Researcher: What surface does the binder cover on this target, the antitoxin subunit of a bacterial toxin-antitoxin system? We start from a 92-residue minibinder.

Target: MKQQKDYIELLSNELKLLENSVATFVASCEKCKKIGLKKDYNFEELESFDSLTSKFARTSDIFTQKILKTIFFILRENTITFIDKVNLAEKLCLITSADDLIEIRDLRNLIAHEYIPENIIGLFQDIFNLSESLLKSIEMTKTYCLSFFSEK

Starting binder: HPPGATPNQRLARELREHLREQAPTFEELAARAGEDAVLRYQYILFLDDDGDSPQEIRLHLDALDDLLEAAGDDEDAREKVRVAKGFLERMQ

Computed backbone of the complex, before any changes:
């Protein structure tokens, strides 16, 4: 009983962290969409896209490594690989699709290991497309989490 | 590939290794303490490579305190739990 409340409080705090990350990520998305996809970028435009990739990775990490982990702990799902976690999240309508979250992880890993591909326009297009799916999944999960705060 | 892990990353690895090496003792203590203690012990096993948040660390320390109580006068079991607590306390 007290233990359950402690983990629900943890989830609440993690959701606040996520909301702060989403706010800066969305602002960065809007800025970079105004710059648009171009063949050449000046230094300031490259800094804006660098910030976008960093905020995409951070928001993705908070969502998949903190939020989904804590939700599944509360639900007593204590042995889940990443693939099992996103498949269950899809089944519970926490995310748009498991395939999208796998692509988001792959893009996040690319950002973490090597930032500047030969096709930088393709990278930024992928970030724009997957950002929409990531943000929708976050909203679906936030709606699901309301059930933890409405004790019967 | 950074040449060295951060202090918290090293402490998280040492804690994980200790929990694995002493798993029979921790599993017995957790079972003795009840189903909630088993779940909280299993949550420590999912410790992130980068280390958990301060709030998560506090919850882990609370879980280990319940295992200390379950150990009673078994000094070998108590020492194994104290070693695990020591790793977490140094992360704070």
């Amino acid at each position: 009983m007290k233990q359950q409340k402690d983990y629900i409080e943890l989830l609440s705090n993690e959701l606040k962290l996520l909301e702060n990350s989403v706010a800066t990520f969305v602002a960065s998305c809007e800025k970079c969409k105004k710059i648009g996809l171009k063949k050449d970028y000046n230094f300031e435009e490259l800094e804006s896209f660098d910030s976008l990739t960093s905020k995409f990775a951070r928001t993705s990490d908070i969502f998949t490594q903190k939020i989904l982990k804590t939700i599944f702990f509360i639900l007593r799902e204590n042995t889940i690989t990443f693939i099992d976690k996103v498949n269950l999240a899809e089944k519970l309508c926490l995310i748009t699709s498991a395939d999208d979250l796998i692509e988001i992880r792959d893009l996040r890993n690319l950002i973490a290991h090597e930032y500047i591909p030969e096709n930088i326009i393709g990278l930024f297009q992928d970030i724009f497309n997957l950002s929409e799916s990531l943000l929708k999944s976050i909203e679906m999960t936030k709606t699901y989490c309301l059930s933890f705060f409405s004790e019967k | 590939h950074p040449p060295g892990a951060t202090p918290n990353q090293r402490l998280a690895r040492e804690l994980r290794e200790h929990l694995r090496e002493q798993a029979p003792t921790f599993e017995e203590l957790a079972a003795r303490a009840g189903e909630d203690a088993v779940l909280r012990y299993q949550y420590i096993l999912f410790l992130d490579d980068d280390g958990d948040s301060p709030q998560e660390i506090r919850l882990h320390l609370d879980a280990l305190d319940d295992l200390l109580e379950a150990a009673g006068d078994d000094e070998d079991a108590r020492e194994k739990v104290r070693v695990a607590k020591g790793f977490l306390e140094r992360m704070q």

Modeller: A mostly helical face. The binder's second and third helices cover the target's Tyr7, Leu10 and Phe73, while the loop between them meets the target's Lys66 and Lys69. All structures and binding effects here are inferred by computation, not observed.

Researcher: The first round puts Asp36Trp, Arg40Tyr and Gln55Asn into the binder. What happens?

Modeller: The predicted effect is strongly negative. Asp36 had formed a salt bridge with the target's Arg76, Arg40 lay against its Gln3 and Tyr7, and Gln55 hydrogen-bonded to its Asn13. The variant cannot be placed reliably, so its contacts are unknown. We keep the starting sequence as the working design.

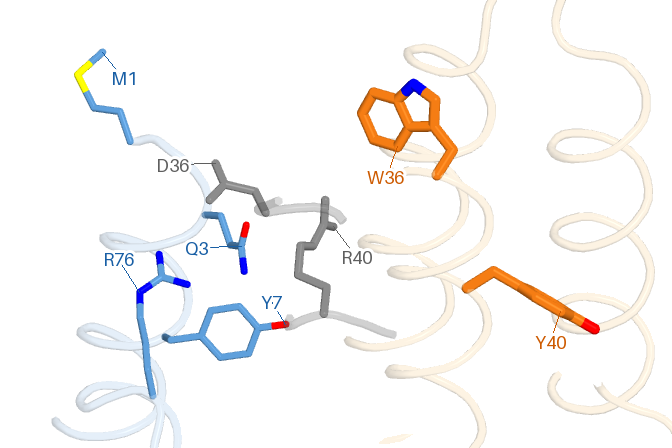
Asp36Trp and Arg40Tyr, overlaid on the earlier pose near the target's Gln3, Tyr7 and Arg76, with old side chains gray, new ones orange and target residues blue. The close-ups each come from a single predicted structure, whose polar contacts are dashed; a bond that most other predictions lack is treated as absent in the text.

Researcher: What about Leu39Arg with Gln55Leu?

Modeller: The pair is predicted to be tolerated, with no real gain, and is not kept. In the second helix, Arg39 adds a hydrogen bond to the target's Phe73 backbone but sits near its like-charged Arg76. In the third, Leu55 gives up the bond to the target's Asn13 and rests against Glu9 and Leu10. Gains and losses may cancel.

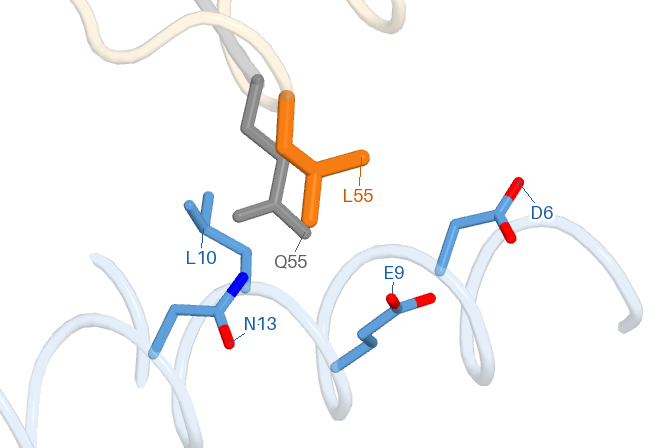
Gln55Leu beside the target's Glu9, Leu10 and Asn13.

Researcher: And Glu14Gln, Tyr43Phe and Gln55Leu together?

Modeller: The modelled interaction gets much stronger, and this becomes the working design. Without its hydroxyl, the binder's ring at 43 still touches the target's Tyr7, Lys69 and Phe73, and adds Leu10 and Thr70. Leu55 also meets that leucine, while the binder's Gln14 makes no lasting contact. Better nonpolar packing is a plausible cause, though no substitution is isolated.

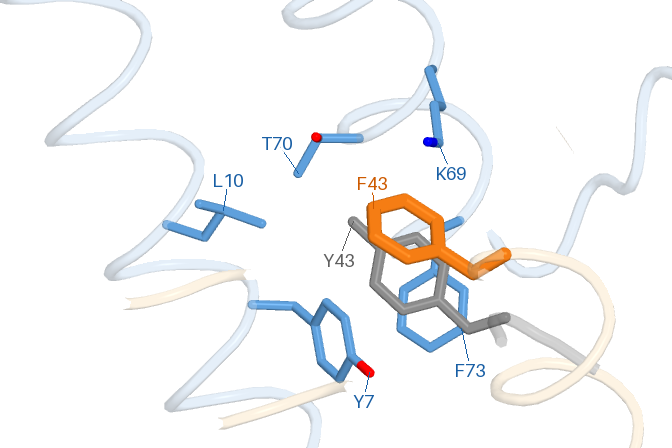
Tyr43Phe among the target's Tyr7, Leu10, Lys69, Thr70 and Phe73.

Researcher: How do Glu35Gln, Leu39Gln and Ser53Pro fare?

Modeller: They are predicted to be severely damaging and are dropped. Gln39 gains hydrogen bonds to the target's Arg76 and Phe73 backbone, but positions 35 and 53 lose their faint contacts, and the binder's Asp49 loses its salt bridge to the target's Arg108. Proline may distort the connecting loop.

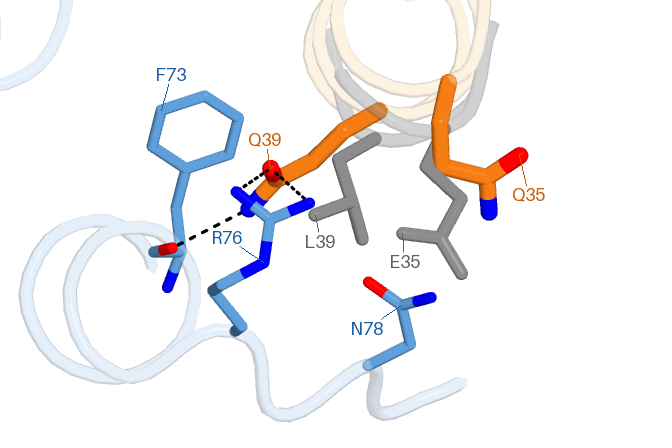
Leu39Gln and Glu35Gln near the target's Phe73, Arg76 and Asn78.

Researcher: What does Phe46Leu do alone?

Modeller: The modelled interaction is essentially unchanged, so Phe46 stays. Either side chain at this loop position leans on the target's Lys69 and Ile80. Although some salt bridges elsewhere disappear, the aromatic ring seems dispensable.

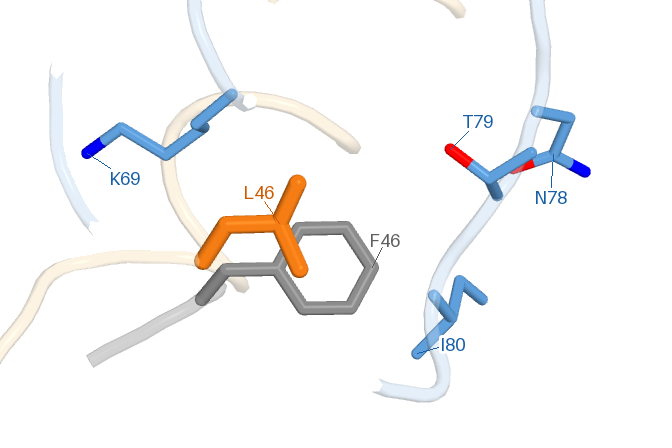
Phe46Leu beside the target's Lys69 and Ile80.

Researcher: Suppose we make Glu35Gln, Asp48Gln and Asp66Asn.

Modeller: The predicted effect is negative, and we discard them. The binder's Asp48 paired with the target's Lys66, whereas neutral Gln48 only touches its Gln65. The binder's positions 35 and 66 make little or no contact either way, so lost charge pairing in the loop is the likeliest explanation.

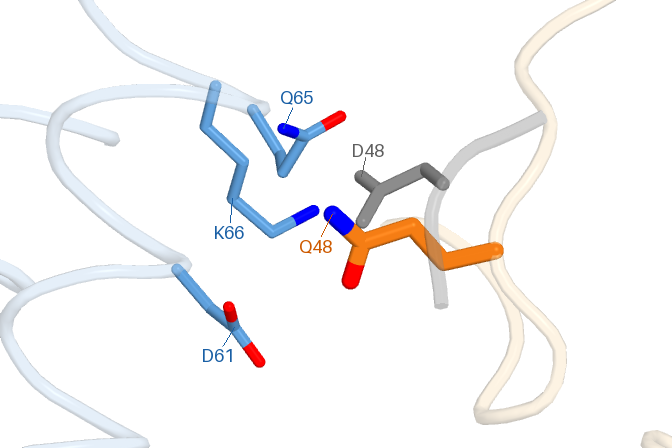
Asp48Gln near the target's Asp61, Gln65 and Lys66.

Researcher: What comes of Leu39Arg with Leu68Glu?

Modeller: This pair is predicted to be advantageous, and both join the working design. Arg39 preserves leucine's contacts with the target's Phe73 and Arg76 and adds the backbone hydrogen bond, despite the neighbouring positive charge. The binder's position 68 stays off the interface. Since Arg39 also appeared in a pair that brought no gain, it cannot simply take the credit.

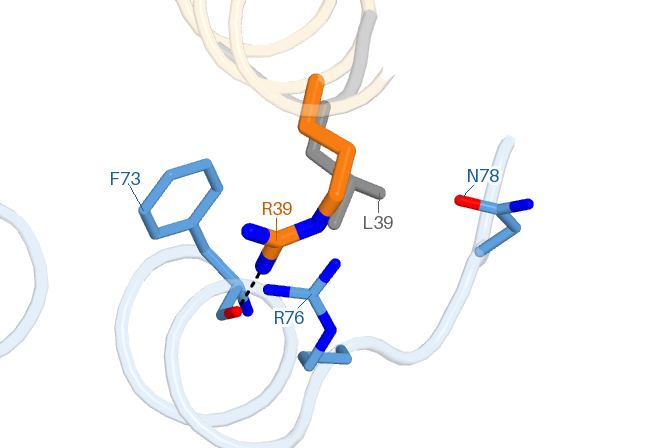
Leu39Arg beside the target's Phe73, Arg76 and Asn78.

Researcher: Where do Arg40Asn, Asp48Glu and Asp50Phe take us?

Modeller: To a much weaker modelled interaction, so none is kept. Asn40 hydrogen-bonds to the target's Gln3, but Glu48, though still acidic, loses the salt bridge to its Lys66. Phe50 merely grazes that lysine, where Asp50 paired with both it and the target's Arg58. This basic patch appears to need well-placed carboxylates.

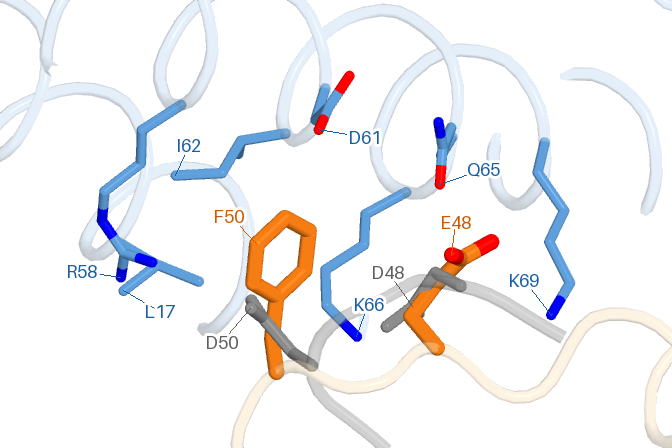
Asp48Glu and Asp50Phe near the target's Arg58, Gln65 and Lys66.

Researcher: How about Gln42Ala, Phe43Tyr and Phe46Asp?

Modeller: The predicted effect is neutral, leaving the working design as it is. Ala42 gives up a marginal contact with the target's Asn78. Tyr43 hydrogen-bonds to the target's Thr70 but leaves Leu10, while Asp46 gains a salt bridge to its Lys85. Opposing effects could be hiding here.

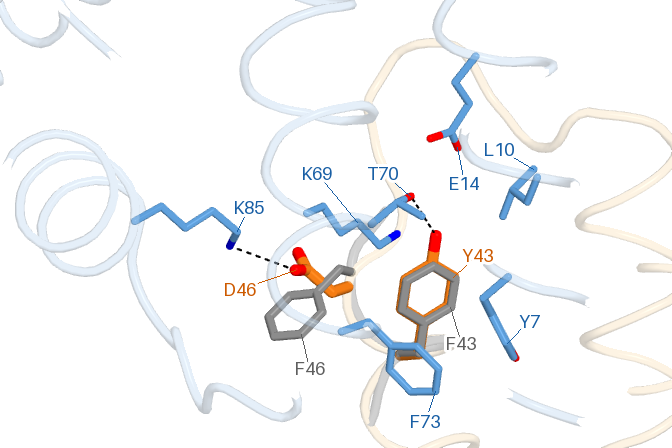
Phe43Tyr and Phe46Asp near the target's Leu10, Lys69, Thr70 and Lys85.

Researcher: And Phe46Asp by itself?

Modeller: The modelled interaction gets stronger, and Asp46 is carried forward. Like phenylalanine, it touches the target's Lys69 and bonds to it through the backbone, but its carboxylate also pairs with the target's Lys85. That charge match probably explains the gain, which Gln42Ala, Phe43Tyr or both apparently offset in the previous round.

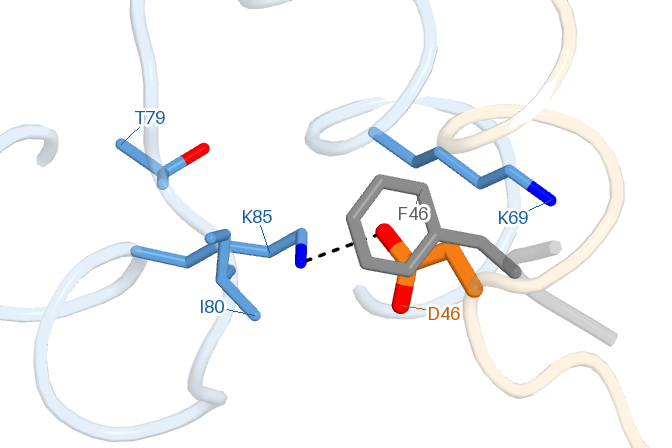
Phe46Asp beside the target's Lys69, Ile80 and Lys85.

Researcher: What follows from Arg40Gly, Asp46Ser and Leu59Ala?

Modeller: They are predicted to be highly damaging and are set aside. Arg40 had touched the target's Gln3 and Phe73, Asp46 had paired with its Lys85, and Leu59 had covered its Asp6, Tyr7 and Leu10. No dependable pose emerges, perhaps because the smaller side chains remove support across the interface.

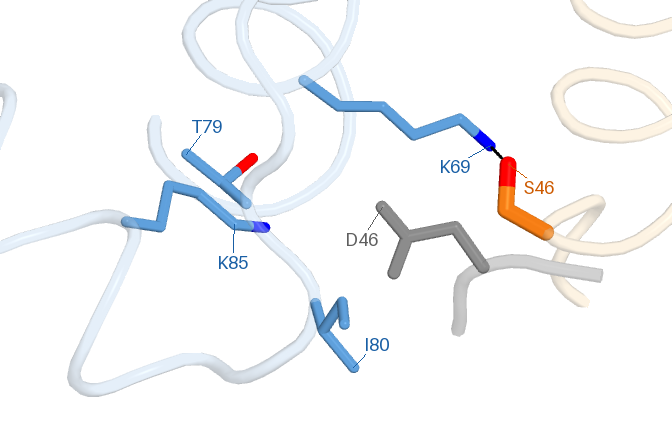
Asp46Ser near the target's Lys69, Ile80 and Lys85.

Researcher: What about Asp48Thr with Asp49Tyr?

Modeller: The modelled interaction gets weaker, so both aspartates stay. Thr48 loses the salt bridge to the target's Lys66. Tyr49 lies against that lysine but forfeits aspartate's hydrogen bonds to the target's Gln65 and salt bridge to its Arg108. Added bulk seems a poor substitute for those polar links.

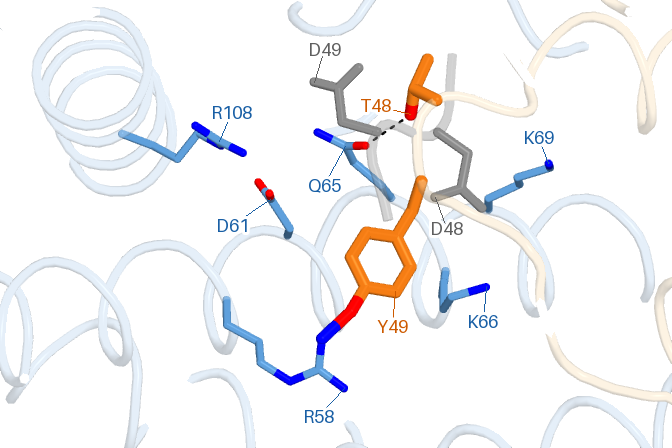
Asp48Thr and Asp49Tyr near the target's Gln65, Lys66 and Arg108.

Researcher: How do Arg39Glu and Glu56Gln compare?

Modeller: They are predicted to be tolerated, without benefit, and are not adopted. Glu39 forms a salt bridge with the target's Arg76 but loses contact with Phe73. Gln56 trades a salt bridge to the target's Lys66 for a hydrogen bond, and removes a like-charge encounter with the target's Glu14. These exchanges may balance.

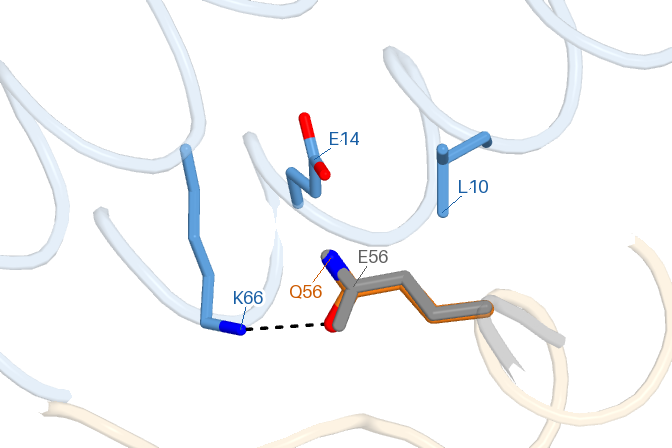
Glu56Gln beside the target's Leu10, Glu14 and Lys66.

Researcher: And Gln14Gly, Arg39Asp and Leu55Ala?

Modeller: The predicted effect is heavily negative, and the working design stands. Asp39 pairs with the target's Arg76 but loses the bond to its Phe73 backbone. Ala55 only brushes the target's Leu10 and Asn13, suggesting poorer packing. The binder's Gly14 is off the interface, though glycine might loosen the first helix.

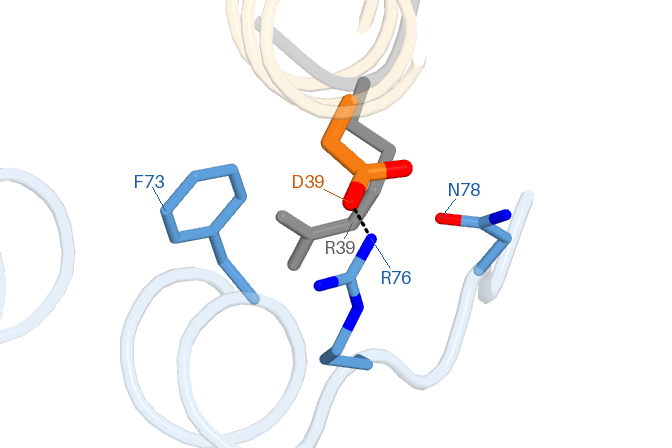
Arg39Asp near the target's Phe73, Arg76 and Asn78.

Researcher: What does Pro2Asn do?

Modeller: The modelled interaction stays about level, and proline remains. Near the binder's N-terminus, Pro2 touches the target's Glu114, whereas Asn2 finds no consistent partner. That contact seems to matter little.

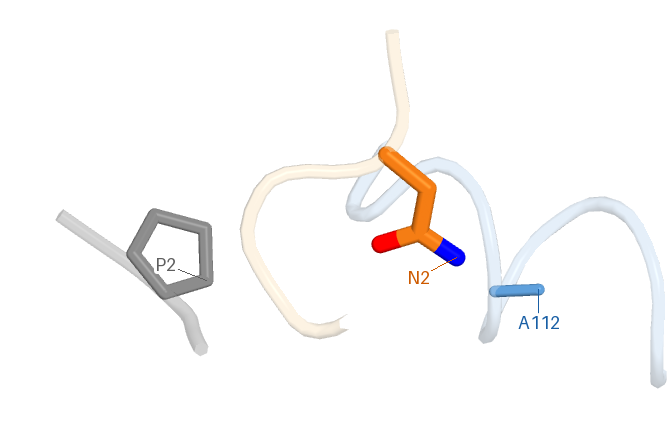
Pro2Asn near the target's Ala112, with the old binder overlaid on the new pose.

Researcher: Which design comes out best overall?

Modeller: The one carrying Glu14Gln, Leu39Arg, Tyr43Phe, Phe46Asp, Gln55Leu and Leu68Glu. It is predicted to bind far better than the start, with a confidently modelled interface.

Its sequence: HPPGATPNQRLARQLREHLREQAPTFEELAARAGEDAVRRYQFILDLDDDGDSPLEIRLHLDALDDLEEAAGDDEDAREKVRVAKGFLERMQ

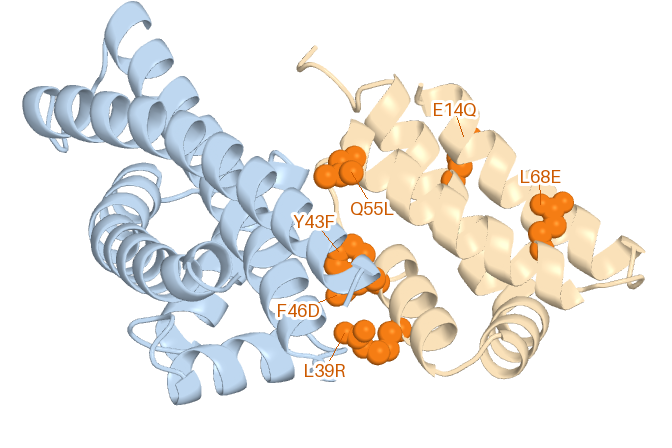
The whole final complex, with the target pale blue, the binder pale orange and side chains that differ from the start as orange spheres.

Researcher: So what does this target want from a binder?

Modeller: The predictions favor a nonpolar centre beside an acidic loop. The binder's Phe43, Leu55 and Leu59 cover the target's Tyr7, Leu10 and Phe73 patch. In the loop, they favor aspartates at 46, 48, 49 and 50, facing the target's Lys85, Lys66, Arg108 and Arg58 respectively. Asp46 has the clearest support, since it was changed alone.

At the edge, the binder's Asp36 pairs with the target's Arg76, and Arg40 meets its Gln3 and Phe73. Positions 2, 39 and 56 look more flexible. Although the evidence comes from combined substitutions, the predictions argue against shrinking positions 40, 55 and 59, putting proline at 53, or replacing the aspartates at 48 to 50 with neutral or longer side chains.